Side-chain swaps in an antibody Fv against a DUF4878 protein

The starting design was an antibody Fv, modelled with its heavy and light loops around a helix-and-loop stretch of its target, a DUF4878 domain-containing protein from Cytophagales. Every structure and binding outcome here came from computation, and none was measured.

Target sequence: MKTLIIKTLISGLLMFSFPSFGQITPKSTAEKFFKEYQSLGVAKSIDNLYASNRWMEFSADAISGLKTQLDGLTLDFVGKFYGYELVKEKKIGENYLFLTCIGRYDRQPIRFDFEFYKPNNSWQIHSFSFDDKFGEDLK

Starting design: VH: EVQLVQSGAEVKKPGASVKVSCKASGYDKTLHNLHWVRQAPGQGLEWIGGILEVFDKTIYRRKFQGRVTMTADTSTSTVYMELSSLRSEDTAVYYCARAKTSRFQYWGQGTLVTVSS VL: DVQVTQSPSSLSASVGDRVTITCRSSQSHEDEDESKYLSWYLHKPGKAPQLLIYEVSNRASGVPDRFSGSGSGTDFTLTISSLQPEDFATYYCMQATEEGRTFGQGTKVEIK

Backbone model:
């Protein structure tokens, strides 16, 4: 009798330990951003990108500036957008992550940089930027 | 919300150059994707070209290639269009416009340039 | 180069009339997705042009619902369902492509 009951209840750890389903990752966030950029447009894609960061209400002017600048990537300067490619990932410890993507536009590539921060258990966007400079990535 | 304020009317002789300014003011002063469109008397709207300030890129309609230069001054939120070797057919109202995606959403008030002997 | 032709070049109409303006863009590119970058503008003497419709059928902010756009491929239409006194203007379509922007020659709408 003394050996049967002891360990069965502790084995319940397998049912709790890994609800990794439905976790939002930096890579999935970047993928979602580019899909929404194509389907929903600039404003909604940026708003949804920053939705994970409650402190962004204090950065409304900066977010408005990003929307305006991204709206400026028109056909006559960069061409049609075909999609993206993740080209670089760099971690700083366990809680900060840089992602660099190429936006594939018909006339030229555009570099997109995402910085993500995990202050506790969930990732939030910290920084988003884009340009046409690739010199740093060659090093 | 966004205001584009252009420089005043100009009178020039054939062969001269003209430089028209377009200053962004109001809530959004950021220079972005600014284009120039003109209308000669009795004519329709004609696109001249544009500047994408953040990438230091310009595009000009082929008709104006070699005669037009567009520049930006980020410290004053101002774009300039310079048209050289002026002819009487360059007499027009010149508008700056800010492009958003594929459309011109914001327009300056226009600048009359008159080229006469 | 892309050519854009509007029809008619002018028309006379009364307040309350339904007005239709057409815009035809030449086929000079391989990608039909670029044809959707067509916009419509209203222009009155002494004033800056005003955006009415973008991406064929989307009304710009503040544009009355009597203005509508339609079309696909090379043929596009601006419709004013019930003409108002303030709709007296010249109307332009514009095609945006990777090579730049091309306006139609304009349609002047005059009151009878």
């Amino acid at each position: 009798m003394k050996t049967l009951i002891i360990k069965t209840l502790i084995s319940g750890l397998l049912m709790f330990s890994f609800p990794s389903f439905g976790q939002i990752t930096p890579k999935s966030t970047a993928e979602k951003f580019f899909k929404e950029y194509q389907s929903l447009g600039v404003a909604k894609s940026i708003d949804n990108l920053y939705a994970s960061n409650r402190w962004m209400e204090f950065s409304a002017d900066a977010i408005s500036g990003l929307k305006t600048q991204l709206d400026g990537l028109t056909l006559d300067f960069v061409g049609k957008f075909y999609g993206y490619e993740l080209v670089k990932e760099k971690k700083i410890g366990e809680n900060y992550l840089f992602l660099t993507c190429i936006g594939r536009y018909d006339r030229q590539p555009i570099r997109f940089d995402f910085e993500f921060y995990k202050p506790n258990n969930s990732w939030q966007i910290h920084s988003f930027s884009f340009d046409d400079k690739f010199g740093e990535d060659l090093k | 919300e966004v205001q584009l304020v252009q420089s005043g009317a100009e009178v020039k002789k054939p062969g001269a150059s003209v430089k028209v300014s377009c200053k962004a003011s109001g809530y959004d002063k950021t220079l972005h994707n600014l284009h120039w469109v003109r209308q000669a008397p009795g004519q329709g709207l004609e696109w001249i070209g544009g500047i994408l300030e953040v990438f230091d890129k310009t595009i000009y309609r082929r008709k104006f290639q070699g005669r037009v230069t567009m520049t930006a001054d980020t410290s004053t939120s101002t774009v300039y269009m310079e048209l050289s070797s002026l002819r009487s057919e360059d007499t027009a109202v010149y508008y700056c416009a800010r492009a958003k995606t594929s459309r011109f959403q914001y327009w300056g008030q226009g600048t009359l340039v008159t080229v006469s002997s | 180069d892309v050519q854009v032709t509007q029809s008619p070049s002018s028309l006379s109409a009364s307040v309350g009339d339904r007005v239709t303006i057409t815009c035809r863009s030449s086929q000079s590119h391989e990608d039909e997705d670029e044809s959707k970058y067509l916009s419509w503008y209203l222009h009155k003497p002494g004033k800056a042009p005003q955006l009415l419709i973008y991406e064929v059928s989307n009304r710009a902010s503040g544009v009355p619902d009597r203005f509508s756009g339609s079309g696909s491929g090379t043929d596009f239409t601006l419709t004013i369902s019930s003409l108002q006194p303030e709709d007296f203007a010249t109307y332009y379509c514009m095609q945006a492509t990777e090579e730049g922007r091309t306006f139609g020659q304009g349609t002047k709408v005059e009151i009878k």

Numbering runs sequentially along each chain, with no antibody scheme. Binder residues are marked heavy or light, and all others are the target's.

Heavy N33, L52, K57 and I59 surrounded target F77, while heavy F55 lay against L73, I110 and F130 through D132. Light Y37 and E98 rested on target L75. Salt bridges joined light R101 to target D76, and light D31 and D33 to target K80. Each variant was built on and compared with the reference, meaning the best design so far.

1. The first variant swapped N to Q at heavy position 33, in CDR-H1, and was predicted to bind more strongly than the start. Glutamine, one methylene longer, kept the hydrogen bonds to T74 and the G72 backbone and still touched F77. Heavy L52 took over the packing against G72, and heavy H35 reached F77, although CDR-H3 lost its hydrogen bonds to D71. A snugger fit around F77 may have outweighed that loss. This variant became the reference.

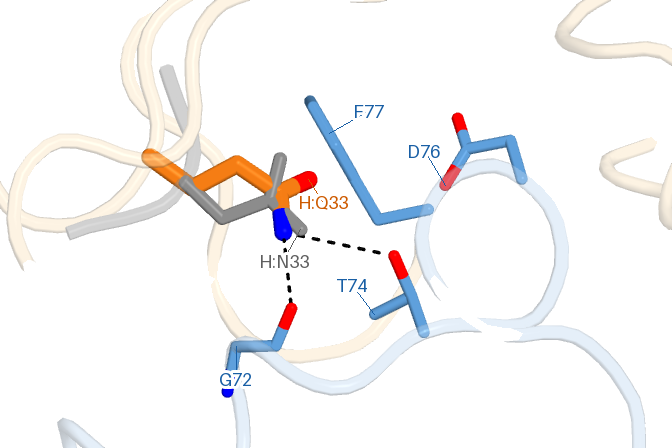
Heavy N to Q at position 33 beside G72, T74, D76 and F77, with the old side chain gray, the new one orange and target residues blue. Each close-up shows one of several predicted models, with close polar atoms joined by dashes; the text follows the consensus of the predictions, so the two can differ.

2. With F to L at heavy position 55, in CDR-H2, the binder ended up with better predicted binding. Leucine held on to L73, I110, D131 and D132, and the contact with F130 passed to heavy V54. The patch seemed to suit a smaller hydrophobic side chain that left room for its neighbor. The swap was carried forward.

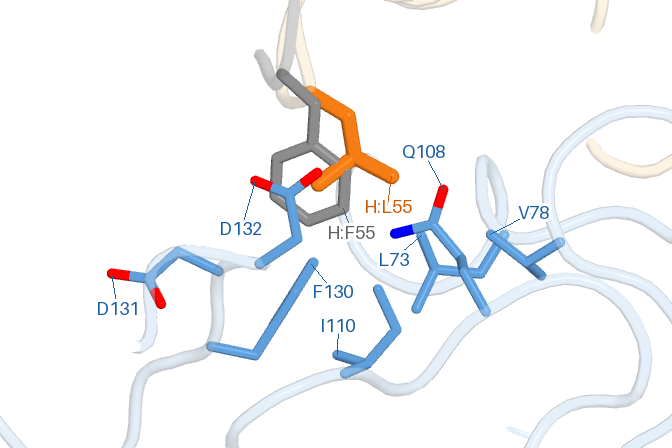
Heavy F to L at position 55, with target L73, I110, F130, D131 and D132.

3. L to S at heavy position 52, with R to Y at light position 101: predicted binding deteriorated sharply. The leucine had covered G72 and F77, and the arginine had paired with D76. The variant could not be placed reliably on the target, so its contacts were unknown. Removing both hydrophobic bulk and a positive charge was a plausible cause, though this variant could not apportion the blame. Neither swap was kept.

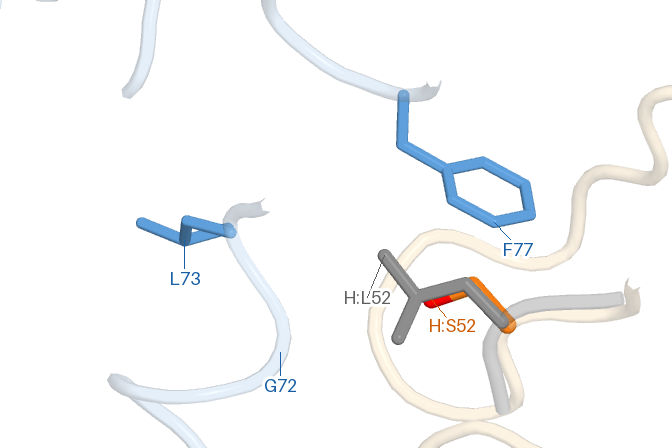
Heavy L to S at position 52, with target G72, L73 and F77.

4. The variant with I to Y at heavy position 59, in CDR-H2, was computed to bind far less strongly than the reference. Isoleucine had lain against D76 and F77, and with tyrosine no dependable arrangement emerged. The larger ring may have crowded this spot, but there were no contacts to confirm it. Isoleucine stayed.

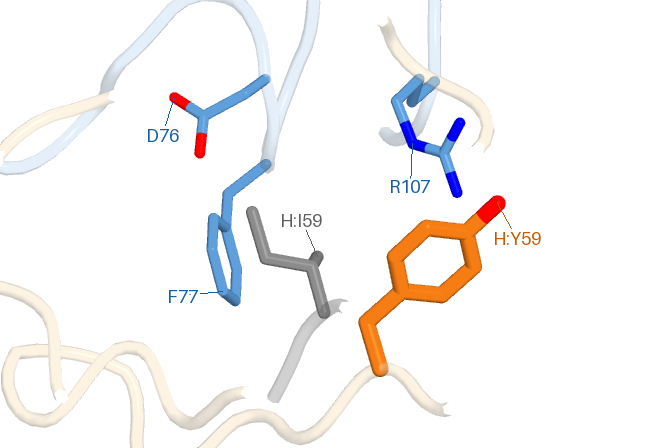
Heavy I to Y at position 59, with target D76, F77 and R107.

5. As for G to P at light position 100, in CDR-L3, modelled binding came out worse. Glycine had only grazed D76, and proline made no lasting contact. Light E99 now met D76, but light E98 lost L75, G79 and its hydrogen bond to the K80 backbone. Proline restricts the backbone and probably bent the loop out of its useful shape. The reference stood.

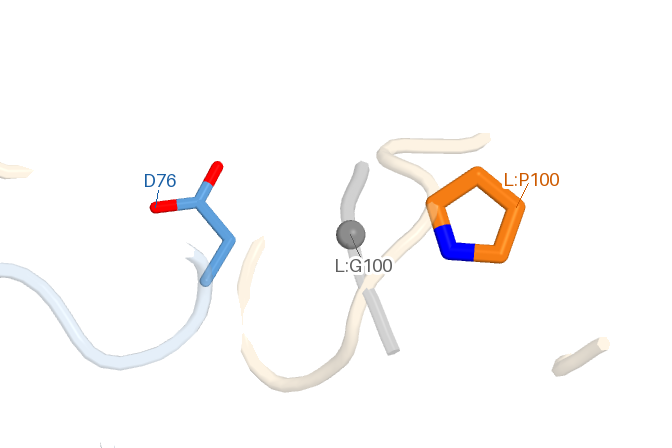
Light G to P at position 100, with target D76.

6. V to Q at heavy position 54, with K to V at heavy position 57: predicted binding fell far below the reference. In CDR-H2, glutamine still touched Q69 and F130, and the new valine still touched F77, but lysine's hydrogen bond to Q108 was gone. Heavy L55 also lost L73, and light E98 its backbone hydrogen bond to R107. Either the added polarity beside F130 or the missing lysine could have been responsible. Both swaps were dropped.

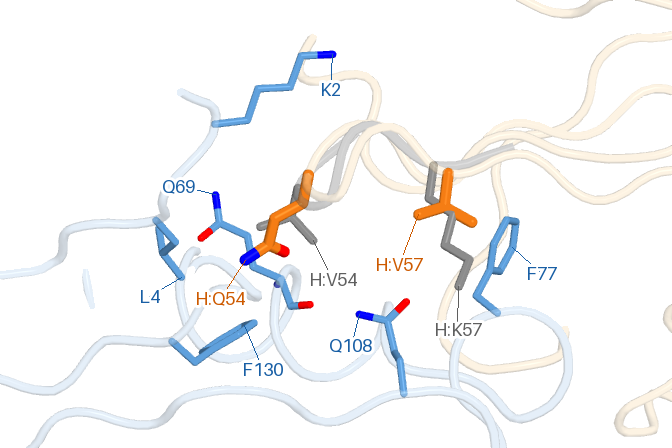
Heavy V to Q at position 54 and K to V at position 57, with target Q69, F77, Q108 and F130.

7. A variant carrying only V to P at heavy position 54 was predicted to bind much more weakly. Valine had rested against Q69 and F130, whereas proline merely brushed Q69, and heavy L55 came away from L73 and I110. Both variants that replaced this valine disturbed heavy L55, suggesting that it helped seat its neighbor. Valine was retained.

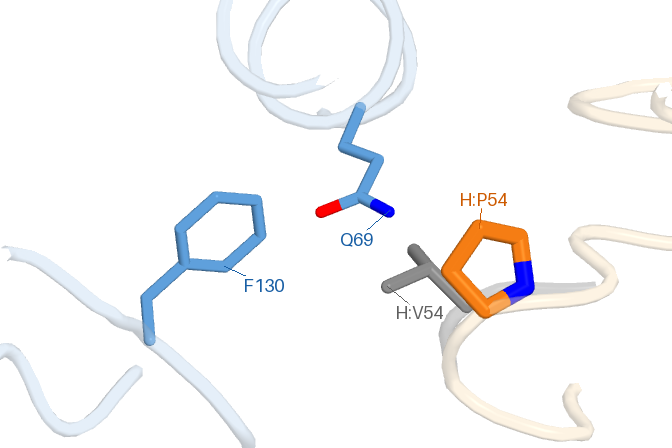
Heavy V to P at position 54, with target Q69 and F130.

8. With R to Y at light position 101 alone, in CDR-L3, the binder ended up far worse in predicted binding. Tyrosine touched D76 and hydrogen-bonded to it, but a neutral ring could not supply the salt bridge. Contacts shifted elsewhere too: heavy H32 gained D71 and G72, while heavy Q33 lost its bond to G72, heavy L55 lost D132 and heavy I59 lost D76. The charge pair apparently anchored the Fv, and its loss may also have accounted for variant 3. Arginine stayed.

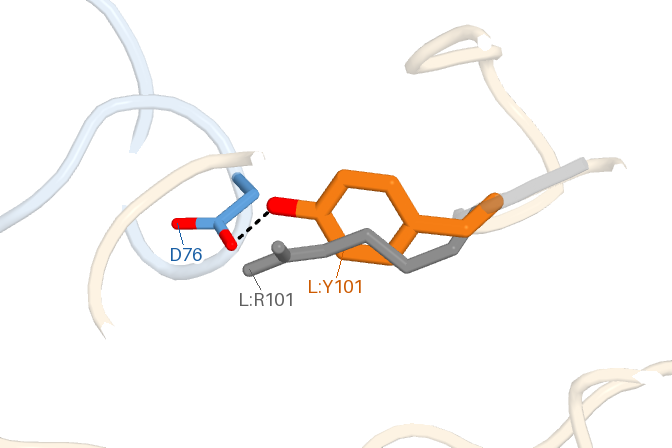
Light R to Y at position 101 beside target D76, with the old binder laid onto the new pose.

9. L to K at heavy position 31, with T to G at heavy position 101: computed binding improved over the reference. In CDR-H1, leucine had made no stable contact, whereas lysine lay against Q69 and formed a backbone hydrogen bond to it. Heavy T30 also settled onto G65 and T68. In CDR-H3, glycine replaced threonine's packing on D71 with a backbone hydrogen bond. Both loops may have seated more closely, but neither swap was tested alone. The pair entered the reference.

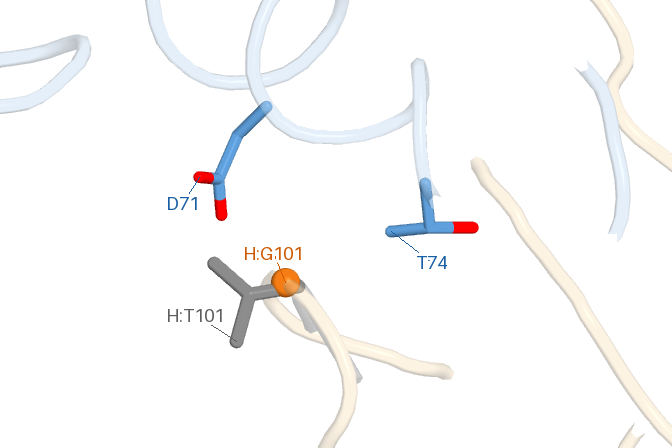
Heavy T to G at position 101, with target D71 and T74.

10. The variant with T to S at light position 97, in CDR-L3, was expected to bind about as strongly as the reference. Threonine had skimmed L75 and D76, and serine showed a backbone-to-backbone hydrogen bond with D76. Such a bond needs no particular side chain, and the lost methyl group seemed to matter little. The swap was not kept.

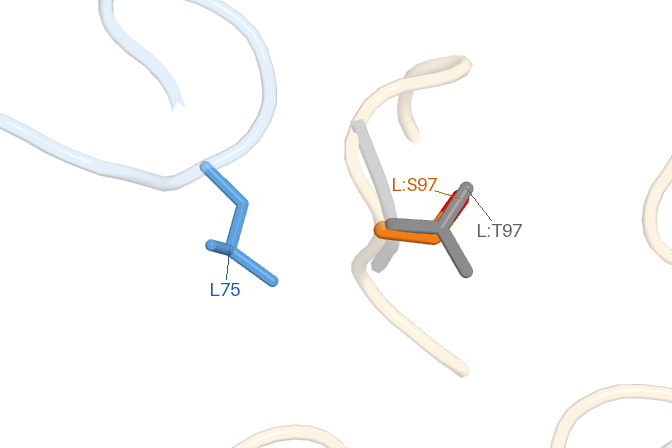
Light T to S at position 97, with target L75.

11. As for T to E at light position 97, predicted binding was about as good as before. Glutamate likewise only skimmed L75 and D76. Light R101 gained a hydrogen bond to T74, while heavy Q33 lost its bonds to G72 and T74, and light E98 lost L75. The contacts did not explain why these losses cost so little. Threonine remained.

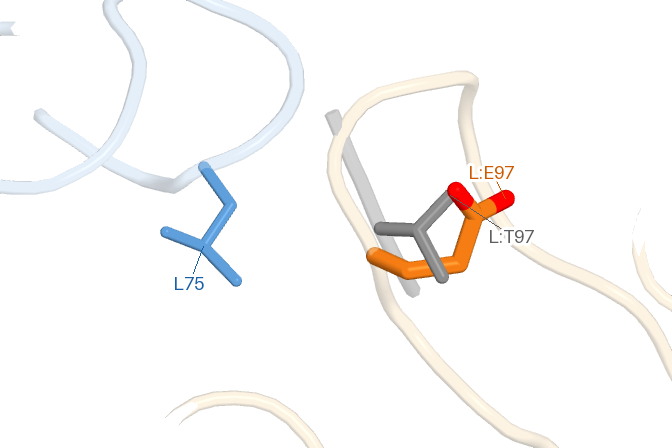
Light T to E at position 97, with target L75.

12. D to M at light position 33, in CDR-L1: modelled binding held steady. The aspartate had paired with K80 at the start but had no persistent contact in the current reference, and methionine scarcely reached K80. There was apparently little to lose or gain, and the reference was unchanged.

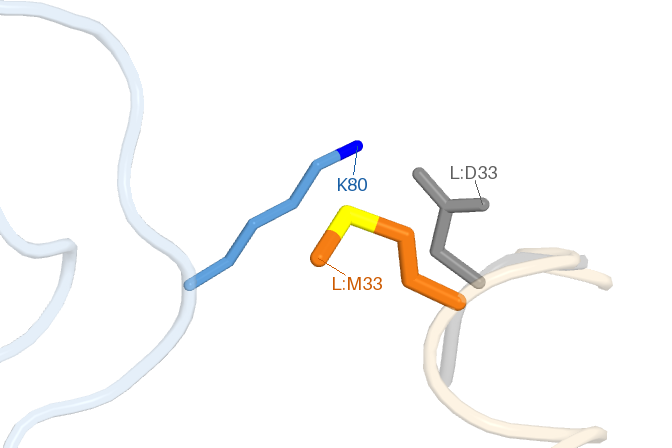
Light D to M at position 33, with target K80.

13. The variant combining T to W at heavy position 58 with E to F at light position 98 was predicted to bind about as strongly as the reference. Tryptophan, like threonine, hardly touched F77. Phenylalanine kept G79 and D106 but gave up L75 and the hydrogen bond to the K80 backbone. Removing glutamate's repulsion with D106 may have compensated, although light E34 now approached that same acid. Neither swap was adopted.

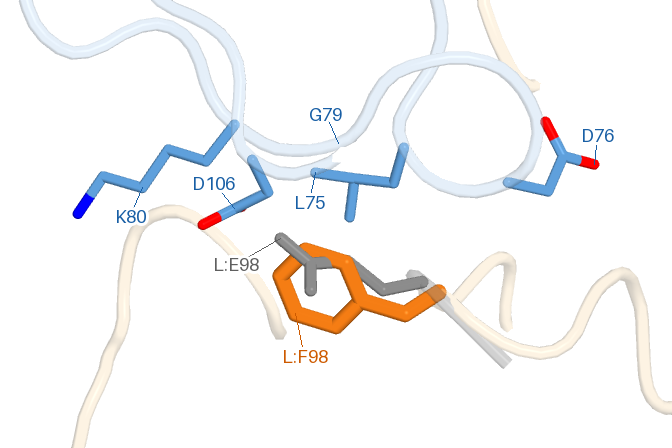
Light E to F at position 98, with target L75, D76, G79, K80 and D106.

14. With L to Y at heavy position 34, in CDR-H1, the binder came out with better predicted binding. Neither residue made steady contact with the target, but heavy T30 gained a contact with Q69. The effect was presumably indirect, perhaps through the larger side chain supporting the loop. This variant became the reference.

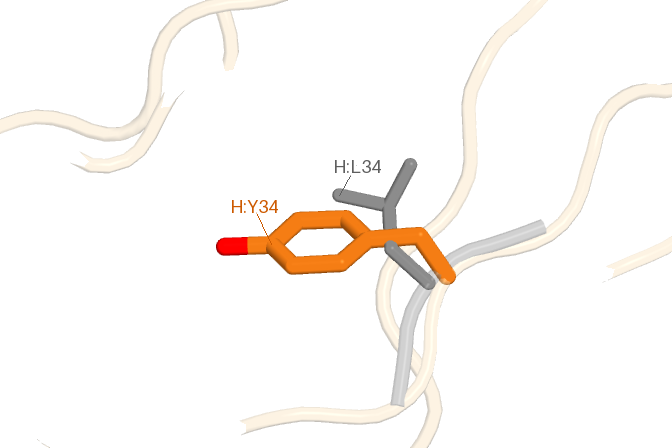
Heavy L to Y at position 34, with no target residue close enough to be drawn.

15. Y to F at light position 37, in CDR-L1: computed binding stayed level with the reference. Both rings lay against L75, suggesting that the ring made the contact and the hydroxyl was dispensable. Tyrosine was left in place.

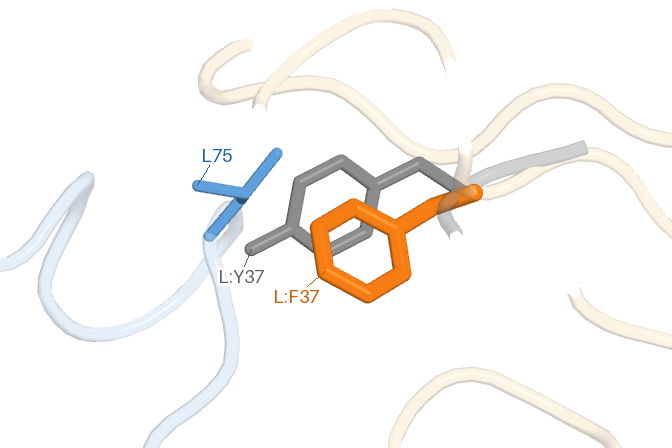
Light Y to F at position 37, with target L75.

The best design overall was variant 14, predicted to bind far better than the start, with a confidently modelled interface. Its swaps were all in the heavy chain: L to K at position 31, N to Q at 33, L to Y at 34, F to L at 55 and T to G at 101.

Final design: VH: EVQLVQSGAEVKKPGASVKVSCKASGYDKTKHQYHWVRQAPGQGLEWIGGILEVLDKTIYRRKFQGRVTMTADTSTSTVYMELSSLRSEDTAVYYCARAKGSRFQYWGQGTLVTVSS VL: DVQVTQSPSSLSASVGDRVTITCRSSQSHEDEDESKYLSWYLHKPGKAPQLLIYEVSNRASGVPDRFSGSGSGTDFTLTISSLQPEDFATYYCMQATEEGRTFGQGTKVEIK

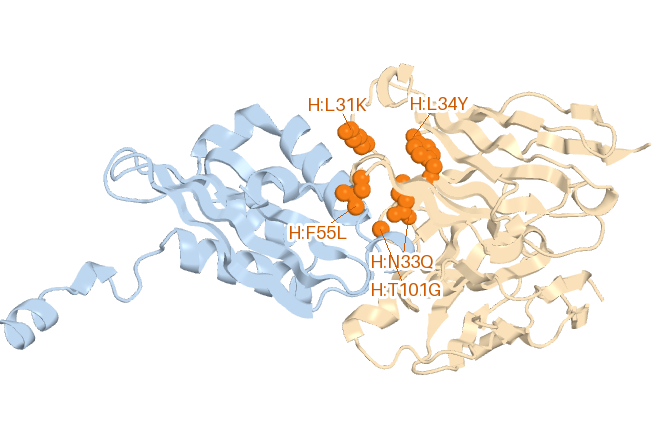
The whole final complex, with the target pale blue, the binder pale orange and the side chains that differ from the start as orange spheres.

So what did this target want? The predictions favored enclosing target F77 with heavy Q33, H35, L52, K57 and I59, with the glutamine and lysine also supplying hydrogen bonds. They favored compact hydrophobic side chains, heavy V54 and L55, against target L73, I110 and F130, and a positive charge, light R101, opposite target D76. Along the stretch from G65 to D71, they preferred heavy K31 and G101 as a pair, with heavy Y34 apparently helping indirectly.

Either aromatic ring served at light position 37, and the swaps tried at light 33, 97 and 98 and heavy 58 made little predicted difference. The predictions argued against proline at heavy 54 or light 100, tyrosine at heavy 59, glutamine at heavy 54 combined with valine at heavy 57, and giving up the salt bridge to D76.